# Substitutions in a minibinder against an actinomycete MoaF-like protein

Target, a MoaF-like domain-containing protein from Actinomycetes: MTSPDAAPHPTASLPPQEDHVDGPSSTALAGAVLEYRYTRGTRYRLSFDHDGHVTFAELDAAPGGLPAPVLDYRARELRPGLVLVHWIVKPAAIHVTLAVDLTAGTVYAAAMMPPNRWEFWDSGVIDSVTRVAADGTPLPG

Starting minibinder, 83 residues: MSELEELKKRVVNRDNTPDEQLEVQDKLYKYMKENGLEEIDLYDEDGEFVWNQPIENLDYIGKEAKVFMSHGRTAEEFPQSFV

Folding the sequences together gives this model.
């Protein structure tokens, strides 16, 4: 029996860059290392490289977890200093969207964890922003 | 209802507590492994497609959750470790 629901299933991968009808992903966060904390108390570091990748770390995490994956992200700078960014934590298929407001020093997070579409919805305060050049050299301020 | 169909219904339930969610994901992983299933299609209570669930995501989540909670963290805190 052929089901009409046999249409293509969503994947955990980001769409290819050529599928972006309004141009390439923003580089506004390239080289940025953000440390922030959610109102729920958890603290994170996000590290954006210059090649469209992001890694994350929970700063107070229990030891012994699997290494954090290197993830592809896509971003749009909605206005100077306000960046909408999205990635998928591929091994767990978690979709993460952040609004990063560098001017206000805040983040707003929306995430969904399949299969039951477990949701995370919170905001956070940015404690620090540092920048790294493409060659790995720390940049001032 | 088959064991698989029951697990598929349970695993998409948005009202599961974090402990219930991780338990059912572990059971689904074991069922899929024992029966050679690499992926399954999941549907919600209204019959709407949710997504295709690969076995690998369940294995990864289960392993990470076991380590995470073995250090005294709660299941409720686990999803936060990724966001």
């Amino acid at each position: 029996m052929t089901s009409p629901d046999a249409a293509p299933h969503p994947t955990a991968s980001l769409p290819p860059q050529e599928d972006h009808v309004d141009g390439p992903s923003s580089t506004a966060l390239a080289g940025a290392v953000l440390e922030y904390r959610y109102t729920r108390g958890t603290r994170y570091r996000l590290s954006f490289d210059h090649d469209g990748h992001v890694t994350f770390a929970e700063l107070d995490a229990a030891p012994g977890g699997l290494p954090a994956p290197v993830l592809d992200y896509r971003a749009r700078e909605l206005r100077p200093g306000l960046v909408l960014v999205h990635w998928i934590v591929k091994p767990a298929a978690i979709h993460v969207t952040l609004a990063v407001d560098l001017t206000a020093g805040t983040v707003y997070a929306a995430a969904m964890m399949p299969p039951n579409r477990w949701e995370f919805w919170d905001s956070g305060v940015i404690d620090s922003v540092t920048r790294v050049a493409a060659d790995g050299t720390p940049l001032p301020g | 209802m088959s064991e698989l169909e029951e697990l598929k219904k349970r695993v998409v339930n948005r009202d599961n507590t974090p402990d219930e969610q991780l338990e059912v994901q572990d059971k689904l992983y074991k069922y899929m492994k024992e029966n050679g299933l690499e992926e399954i299609d999941l549907y919600d209570e209204d019959g709407e497609f949710v997504w295709n669930q690969p076995i690998e995501n369940l294995d990864y989540i289960g392993k990470e959750a076991k380590v995470f909670m073995s250090h005294g963290r709660t299941a409720e805190e686990f999803p936060q470790s990724f966001v």

The site combined strand residues of the target, including Tyr36, Tyr38, Tyr44, Phe56, Ile94 and Phe120, with a short helix at Lys90 to Ala92 and loops around His9, Ala62 to Pro69, and Met113 to Trp118. The binder's C-terminal end lay against the strands, its third helix ran beside target Leu66 and Pro91, and its N-terminal region faced target Pro115 to Trp118.

All structures and binding effects described here came from computation, not experiment. Each round altered the reference, meaning the best design up to that point, and was compared with it.

## Round 1: V12A + Q80K + S81N

Binder Val12 grazed target Pro115 to Arg117. The backbones of binder Gln80 and Ser81 hydrogen-bonded to target Tyr44, and Gln80 also touched target Phe120. Predicted affinity decreased, and the starting design remained the reference. The variant could not be placed reliably on the target, leaving no contacts to explain the loss.

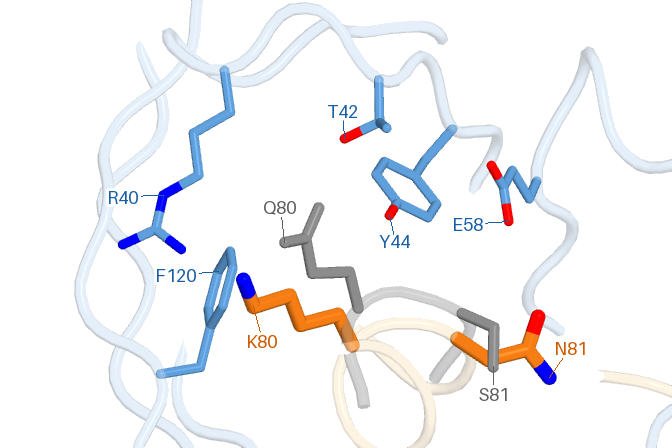
Q80K + S81N near target Arg40, Tyr44 and Phe120, with old side chains gray, new ones orange and target residues blue. Throughout, dashed lines are the polar contacts of just the one model drawn; the text counts only contacts that most of the models share.

## Round 2: I61V + E64Q

Binder Ile61 rested on target Ala92, while binder Glu64 touched target Leu66 and hydrogen-bonded to its backbone. The pair was predicted to improve binding and was carried forward.

Val61 reached both target Pro91 and Ala92, and Gln64 kept the hydrogen bond while lying against target Gly65. The binder shifted, so that its Arg14 formed a backbone hydrogen bond and its Asp15 a salt bridge with target Arg117, although its Pro18 left target Trp118. A smaller side chain and a neutral amide may have seated the helix better on this uncharged surface.

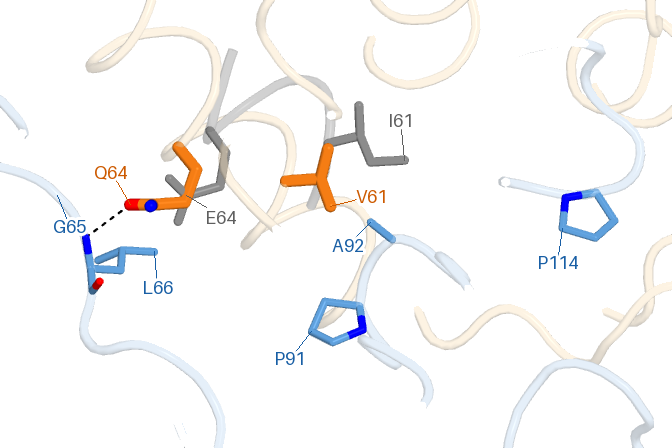
I61V + E64Q beside target Gly65, Leu66, Pro91 and Ala92.

## Round 3: N13D + P79F + Q80R

Binder Asn13 brushed target Asn116, and binder Pro79 touched target Trp118. Binder Gln80 hydrogen-bonded to target Arg40, besides contacting target Tyr44 and Phe120. Predicted affinity increased, and this variant became the reference.

Phe79 spread across target Ile94, Met113 and Trp118, and binder Glu76 gained a hydrogen bond to that tryptophan. Asp13 stayed peripheral. Covering the hydrophobic patch plausibly outweighed placing Arg80 near the like charge of target Arg40.

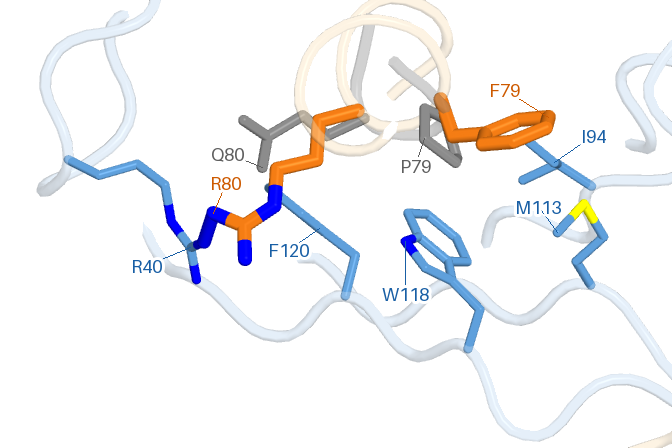
P79F + Q80R among target Arg40, Ile94, Met113, Trp118 and Phe120.

## Round 4: V12A + W51Y + F79Y + R80Q

Binder Val12 touched target Pro115, and binder Trp51 lay on target Ile88, Lys90 and Ala93. Binder Phe79 covered the hydrophobic patch, with binder Arg80 next to target Arg40. Predicted affinity was higher, and all four substitutions entered the reference.

Tyr51 settled against target Leu14 and Ala93, Tyr79 preserved the ring's contacts, and Ala12 only skimmed target Pro115. Restoring Gln80 removed the likely repulsion, which may have contributed. Ala12, also present in round 1, was evidently tolerable here.

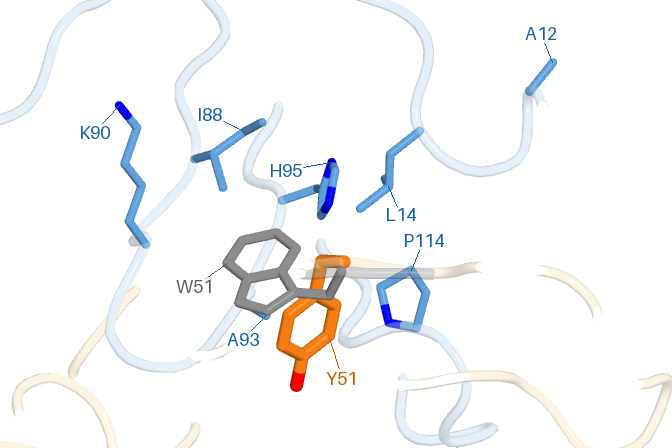
W51Y near target Leu14, Ile88, Lys90 and Ala93.

## Round 5: A12K + R14N + N16H + E48R

Binder Arg14 lay against target Arg117 with their backbones hydrogen-bonded, and the backbone of binder Asn16 bonded to target Asn116. Binder Ala12 was marginal and binder Glu48 had no stable partner. Predicted affinity fell sharply, so the reference was kept.

Asn14 scarcely reached the target loop, His16 lay on target Pro115, and Lys12 and Arg48 made no lasting contact. The binder moved, losing the salt bridge from its Asp15 and the hydrogen bond from its Gln21 to target Asn116. Disruption of this polar network probably drove the loss.

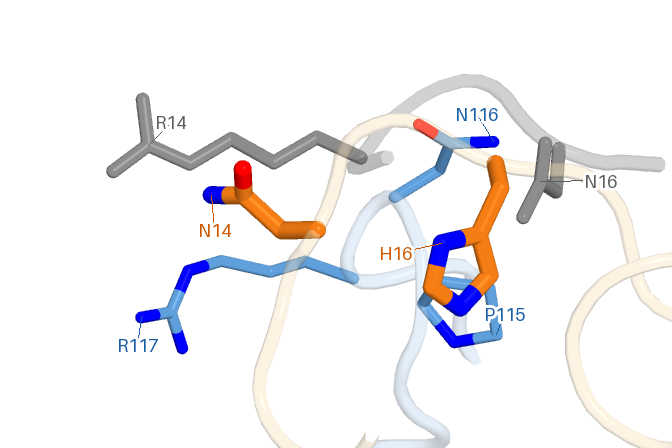
R14N + N16H beside target Pro115, Asn116 and Arg117.

## Round 6: D44S + Y60I + V61I

Binder Tyr60 contacted target Leu66, Pro69 and Pro91 and hydrogen-bonded to the backbone of target Pro67. Binder Asp44 touched target Pro115, and binder Val61 target Pro91 and Ala92. These substitutions were predicted to impair binding severely and were discarded.

Ile61 kept its partners, but Ser44 and Ile60 lost theirs, and binder Gln64 no longer bonded to target Leu66. Isoleucine lacks tyrosine's flat ring and hydroxyl, making position 60 the likeliest cause.

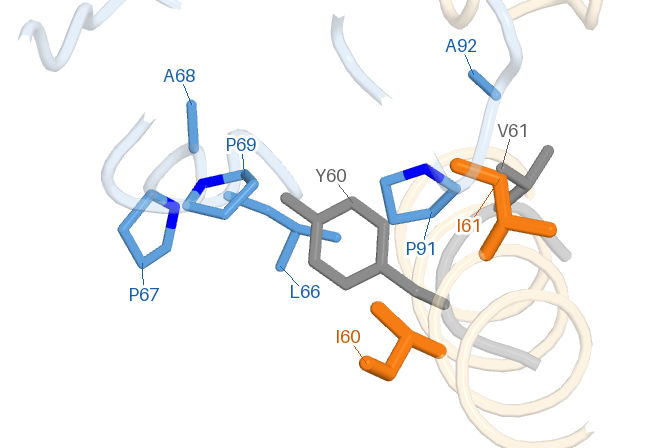
Y60I + V61I near target Leu66, Pro67, Pro69, Pro91 and Ala92.

## Round 7: F49Q + Y79S

Binder Phe49 lay on target His9 and Thr11, and binder Tyr79 on target Ile94, Met113 and Trp118. With both replaced, predicted affinity was lower and the reference stood.

Gln49 disengaged and Ser79 retained only target Trp118. Serine is probably too small and polar for that patch, and new hydrogen bonds from binder Asn52 and Gln53 to target Lys90 apparently did not compensate.

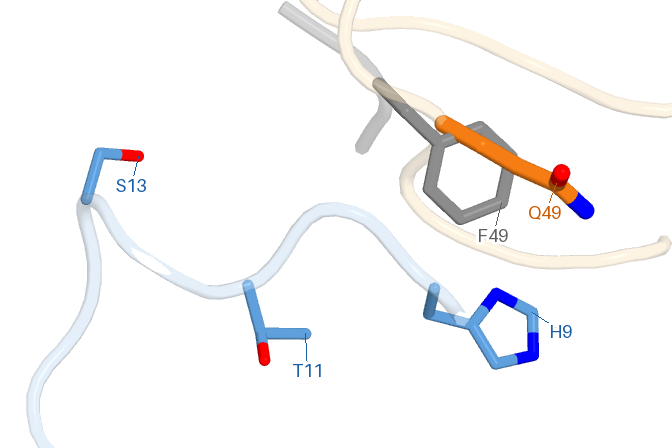
F49Q beside target His9, Thr11 and Ser13.

## Round 8: V67L + F68A

Binder Val67 sat against target Gly64 and Gly65, while binder Phe68 made glancing contact with target Glu58. Predicted affinity was essentially unchanged, and the reference was retained.

Leu67 still touched target Gly64, and Ala68 had no steady partner. The ring at 68 thus seemed to contribute little.

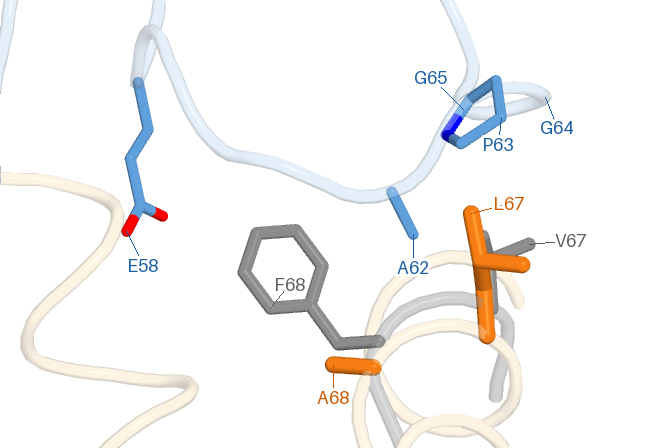
V67L + F68A near target Glu58, Gly64 and Gly65.

## Round 9: D41E + N57F + Q64P + H71R

Binder Asp41 touched target His9, binder Asn57 target Pro91, and binder Gln64 target Gly65 and Leu66. Binder His71 rested on target Ala62 and hydrogen-bonded to the backbone of target Pro63. A large decrease in predicted affinity ruled out this set.

No dependable binding arrangement emerged. Proline at 64 cannot donate glutamine's hydrogen bond and might distort the helix, but any of the four could have contributed.

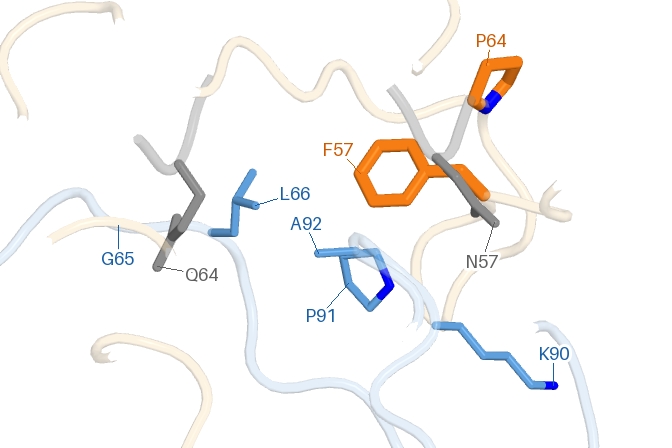
N57F + Q64P near target Gly65, Leu66 and Pro91.

## Round 10: F68Y + Q80F

Binder Phe68 grazed target Glu58, and binder Gln80 contacted target Tyr44 and Phe120. The pair was predicted to impair binding and was not adopted.

Tyr68 hydrogen-bonded to target Glu58, and Phe80 added contact with target Glu119, but binder Glu76 lost its bond to target Trp118. That loss may have offset the additions, though the contacts gave no clear explanation.

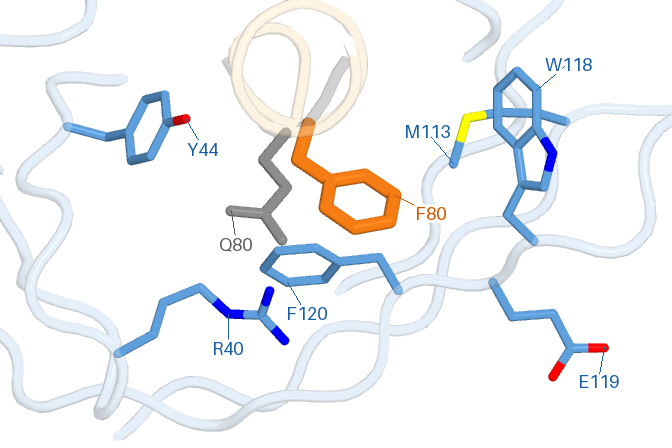
Q80F near target Tyr44, Trp118, Glu119 and Phe120.

## Round 11: N57Q + Q80R

Binder Asn57 sat on target Pro91, and binder Gln80 lay by target Tyr44 and Phe120. Predicted affinity was much lower, leaving the reference in place.

Gln57 only brushed the target helix, and Arg80 again approached target Arg40. The binder shifted, and its Arg14, Asp15 and Asn16 lost their bonds to target Asn116 and Arg117. Since Arg80 had been accommodated in round 3, the longer side chain at 57 may have added to the charge repulsion.

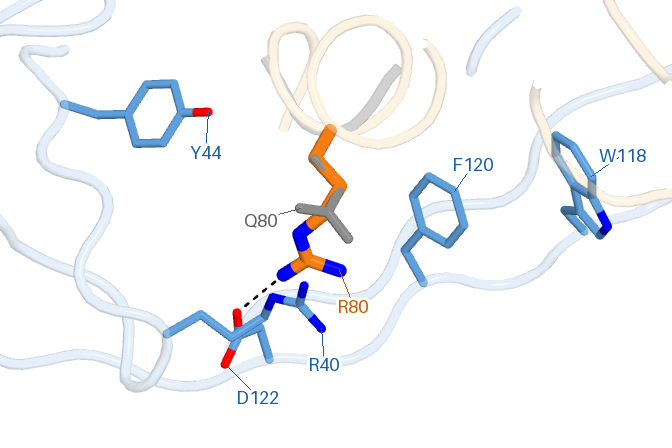
Q80R near target Arg40, Tyr44 and Phe120.

## Round 12: R14N + N16D + E48L + V50K

Binder Arg14 and Asn16 held target Arg117 and Asn116, binder Val50 touched target Pro115, and binder Glu48 was unengaged. The set was predicted to impair binding strongly and was dropped.

In a displaced complex, Asn14 touched target Pro114 and paired with the backbone of target Asn116. Asp16 grazed target Pro115, while Leu48 and Lys50 had no stable partners. Binder Tyr60 also lost its hydrogen bond, suggesting that the disturbance spread beyond the loop.

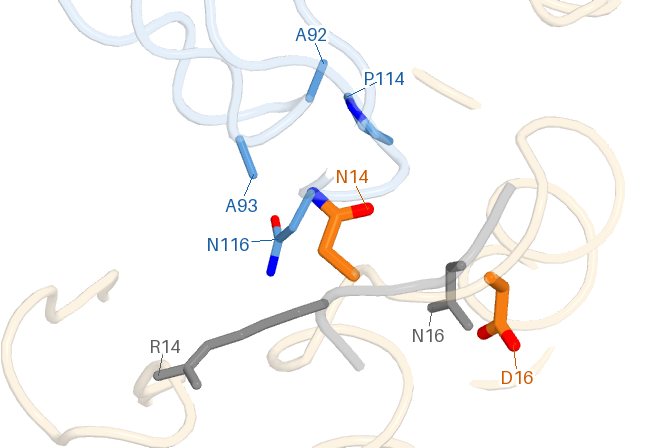
R14N + N16D near target Pro114 and Asn116, with the old binder superimposed on the new pose.

## Round 13: F49M + V67L + E76Q

Binder Phe49 touched target His9 and Thr11, binder Val67 lay on target Gly64 and Gly65, and binder Glu76 hydrogen-bonded to target Trp118. Predicted affinity decreased markedly, and the reference was unchanged.

Met49 and Leu67 made only faint contacts, Gln76 touched the tryptophan without bonding to it, and binder Tyr60 lost its hydrogen bond. Leu67 had been tolerated in round 8, pointing toward the other two changes. An amide at 76 is probably a poorer acceptor than a carboxylate for the indole NH.

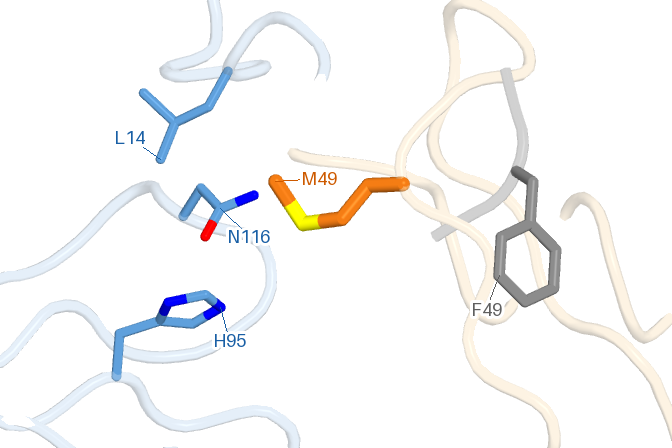
F49M near target Leu14, His95 and Asn116, with the old binder superimposed on the new pose.

## Round 14: R14Y + Y60K

Binder Arg14 paired with target Arg117, and binder Tyr60 bridged target Leu66, Pro69 and Pro91. Predicted affinity dropped steeply, and neither substitution was kept.

The position of the binder was too uncertain to assign contacts. Two separate anchors may have been lost at once, with charged lysine poorly suited to the proline-rich surface.

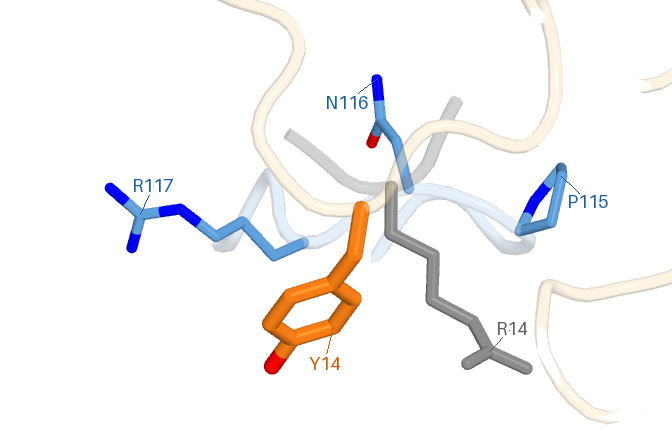
R14Y beside target Pro115, Asn116 and Arg117.

## Round 15: R14M + F49Y + N52Y

Binder Arg14 engaged target Arg117, binder Phe49 touched target His9 and Thr11, and binder Asn52 skimmed target His9. The reference was kept, as predicted affinity was far lower.

Met14 merely grazed target Pro115 and Asn116, and neither tyrosine found a steady partner. Although the lost hydrogen bond involved backbone atoms, the arginine side chain may have helped position the binder's loop.

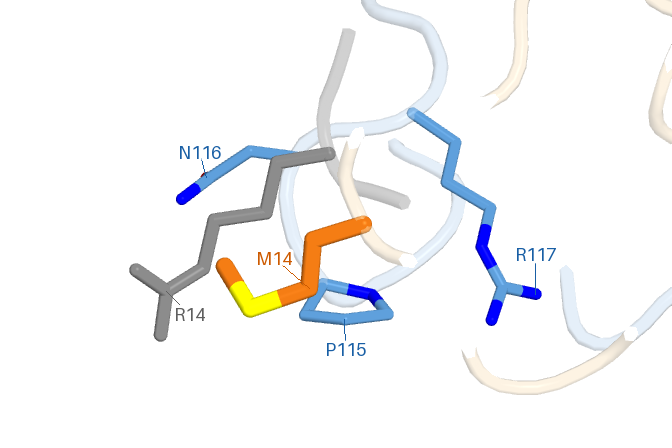
R14M beside target Pro115, Asn116 and Arg117.

## Round 16: F49Y + Y51I

Binder Phe49 lay on target His9 and Thr11, and binder Tyr51 on target Leu14 and Ala93. Predicted affinity stayed about level, so the reference was not replaced.

Tyr49 retained little contact, Ile51 touched target Lys90 and Ala93, and binder Gln53 bonded to the backbone of target Lys90 and Pro91. This region seemed adaptable, which made Tyr49 a less likely cause of the loss in round 15.

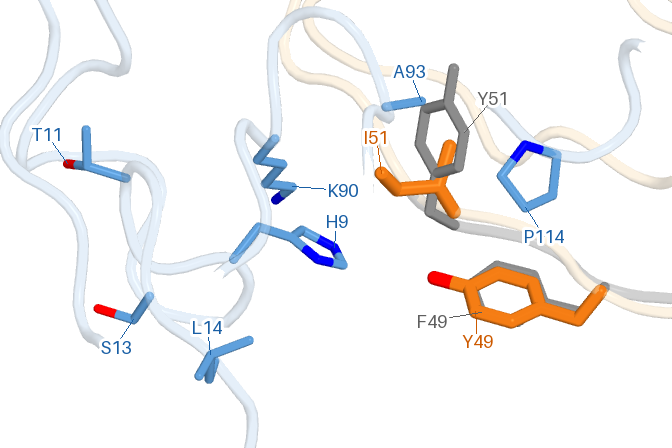
F49Y + Y51I near target His9, Thr11, Leu14, Lys90 and Ala93.

## Round 17: Q64Y + E76A

Binder Gln64 hydrogen-bonded to the backbone of target Leu66, and binder Glu76 to target Trp118. Replacing them was predicted to impair binding greatly, and the variant was set aside.

Tyr64 touched target Leu66 without the bond, Ala76 lost contact, and binder Lys63 came away from target Leu66. Nonpolar contact apparently could not replace the two hydrogen bonds.

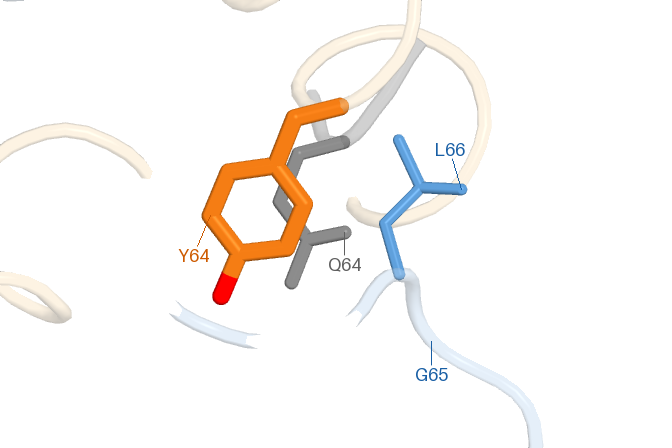
Q64Y beside target Gly65 and Leu66.

## Round 18: D41T + K63R + H71T + Q80M

Binder Asp41 touched target His9, binder Lys63 target Leu66, binder His71 target Ala62 and Pro63, and binder Gln80 target Tyr44 and Phe120. Predicted affinity decreased substantially, and the reference held.

Arg63 and Met80 kept those partners, with Met80 adding target Arg40. Thr41 disengaged, and Thr71 lost the hydrogen bond to target Pro63, probably for lack of reach. The binder also shifted, breaking the bond from its Asn16 to target Asn116.

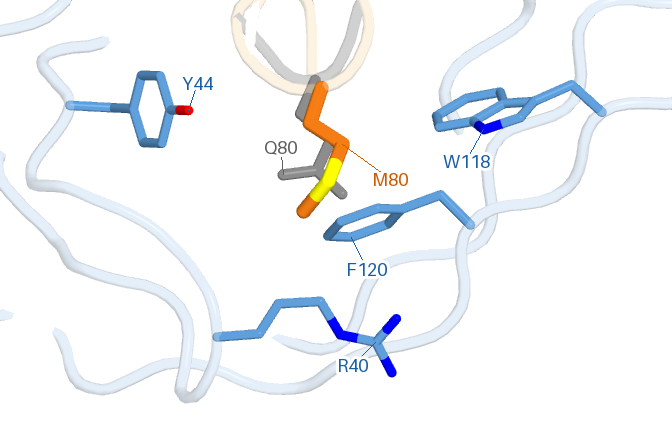
Q80M near target Arg40, Tyr44 and Phe120.

## Round 19: A12T + N57Y

Binder Ala12 skimmed target Pro115, and binder Asn57 rested on target Pro91. Predicted affinity was considerably lower, and the pair was not retained.

Thr12 lay against target Pro115 and Tyr57 against target Lys90 and Pro91, but binder Asn16, Glu76 and Val83 lost hydrogen bonds to target Asn116, Trp118 and Tyr36, respectively. Extra bulk at 57 may have strained distant contacts, consistent with rounds 9 and 11.

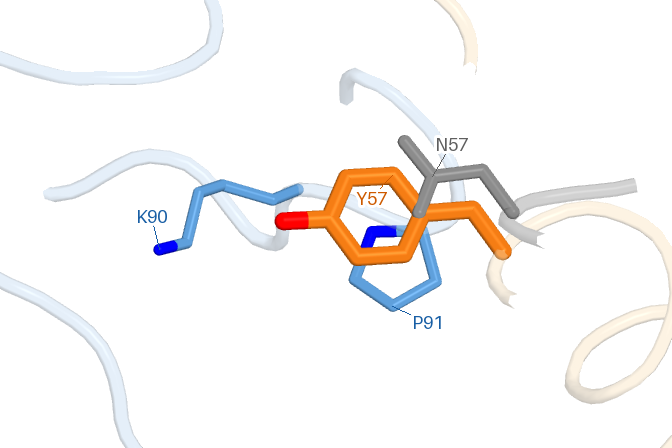
N57Y beside target Lys90 and Pro91.

## The best design and what the target favored

The round 4 design was the best overall, with a confidently modelled interface and much higher predicted affinity than the start. Its net changes were V12A + N13D + W51Y + I61V + E64Q + P79Y.

Final sequence: MSELEELKKRVADRDNTPDEQLEVQDKLYKYMKENGLEEIDLYDEDGEFVYNQPIENLDYVGKQAKVFMSHGRTAEEFYQSFV

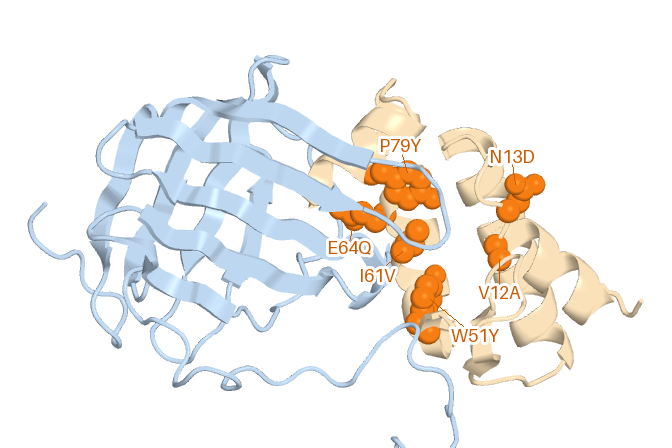
The final complex, with the target pale blue, the binder pale orange and side chains that differ from the start as orange spheres.

Because substitutions always came in groups, individual preferences remain inferences. The predictions favored an aromatic ring at binder position 79, over target Ile94, Met113 and Trp118, with Glu76 bonding to that tryptophan and neutral Gln80 near target Arg40. Binder Phe82 and Val83, never varied, covered the target's hydrophobic strand residues.

In the binder's third helix, the predictions favored compact Asn57 and Val61 against target Pro91, and Tyr60, Gln64 and His71 to hydrogen-bond with the backbone of the target's Ala62 to Pro69 loop. They also favored keeping binder Arg14, Asp15 and Asn16 against target Asn116 and Arg117. Binder positions 49, 51, 67 and 68 tolerated some variation.

The changes to avoid, according to these predictions, were replacing binder Arg14 or Tyr60, enlarging position 57, shrinking position 79, placing positive charge near target Arg40, and giving up the hydrogen bonds made by binder positions 64, 71 and 76.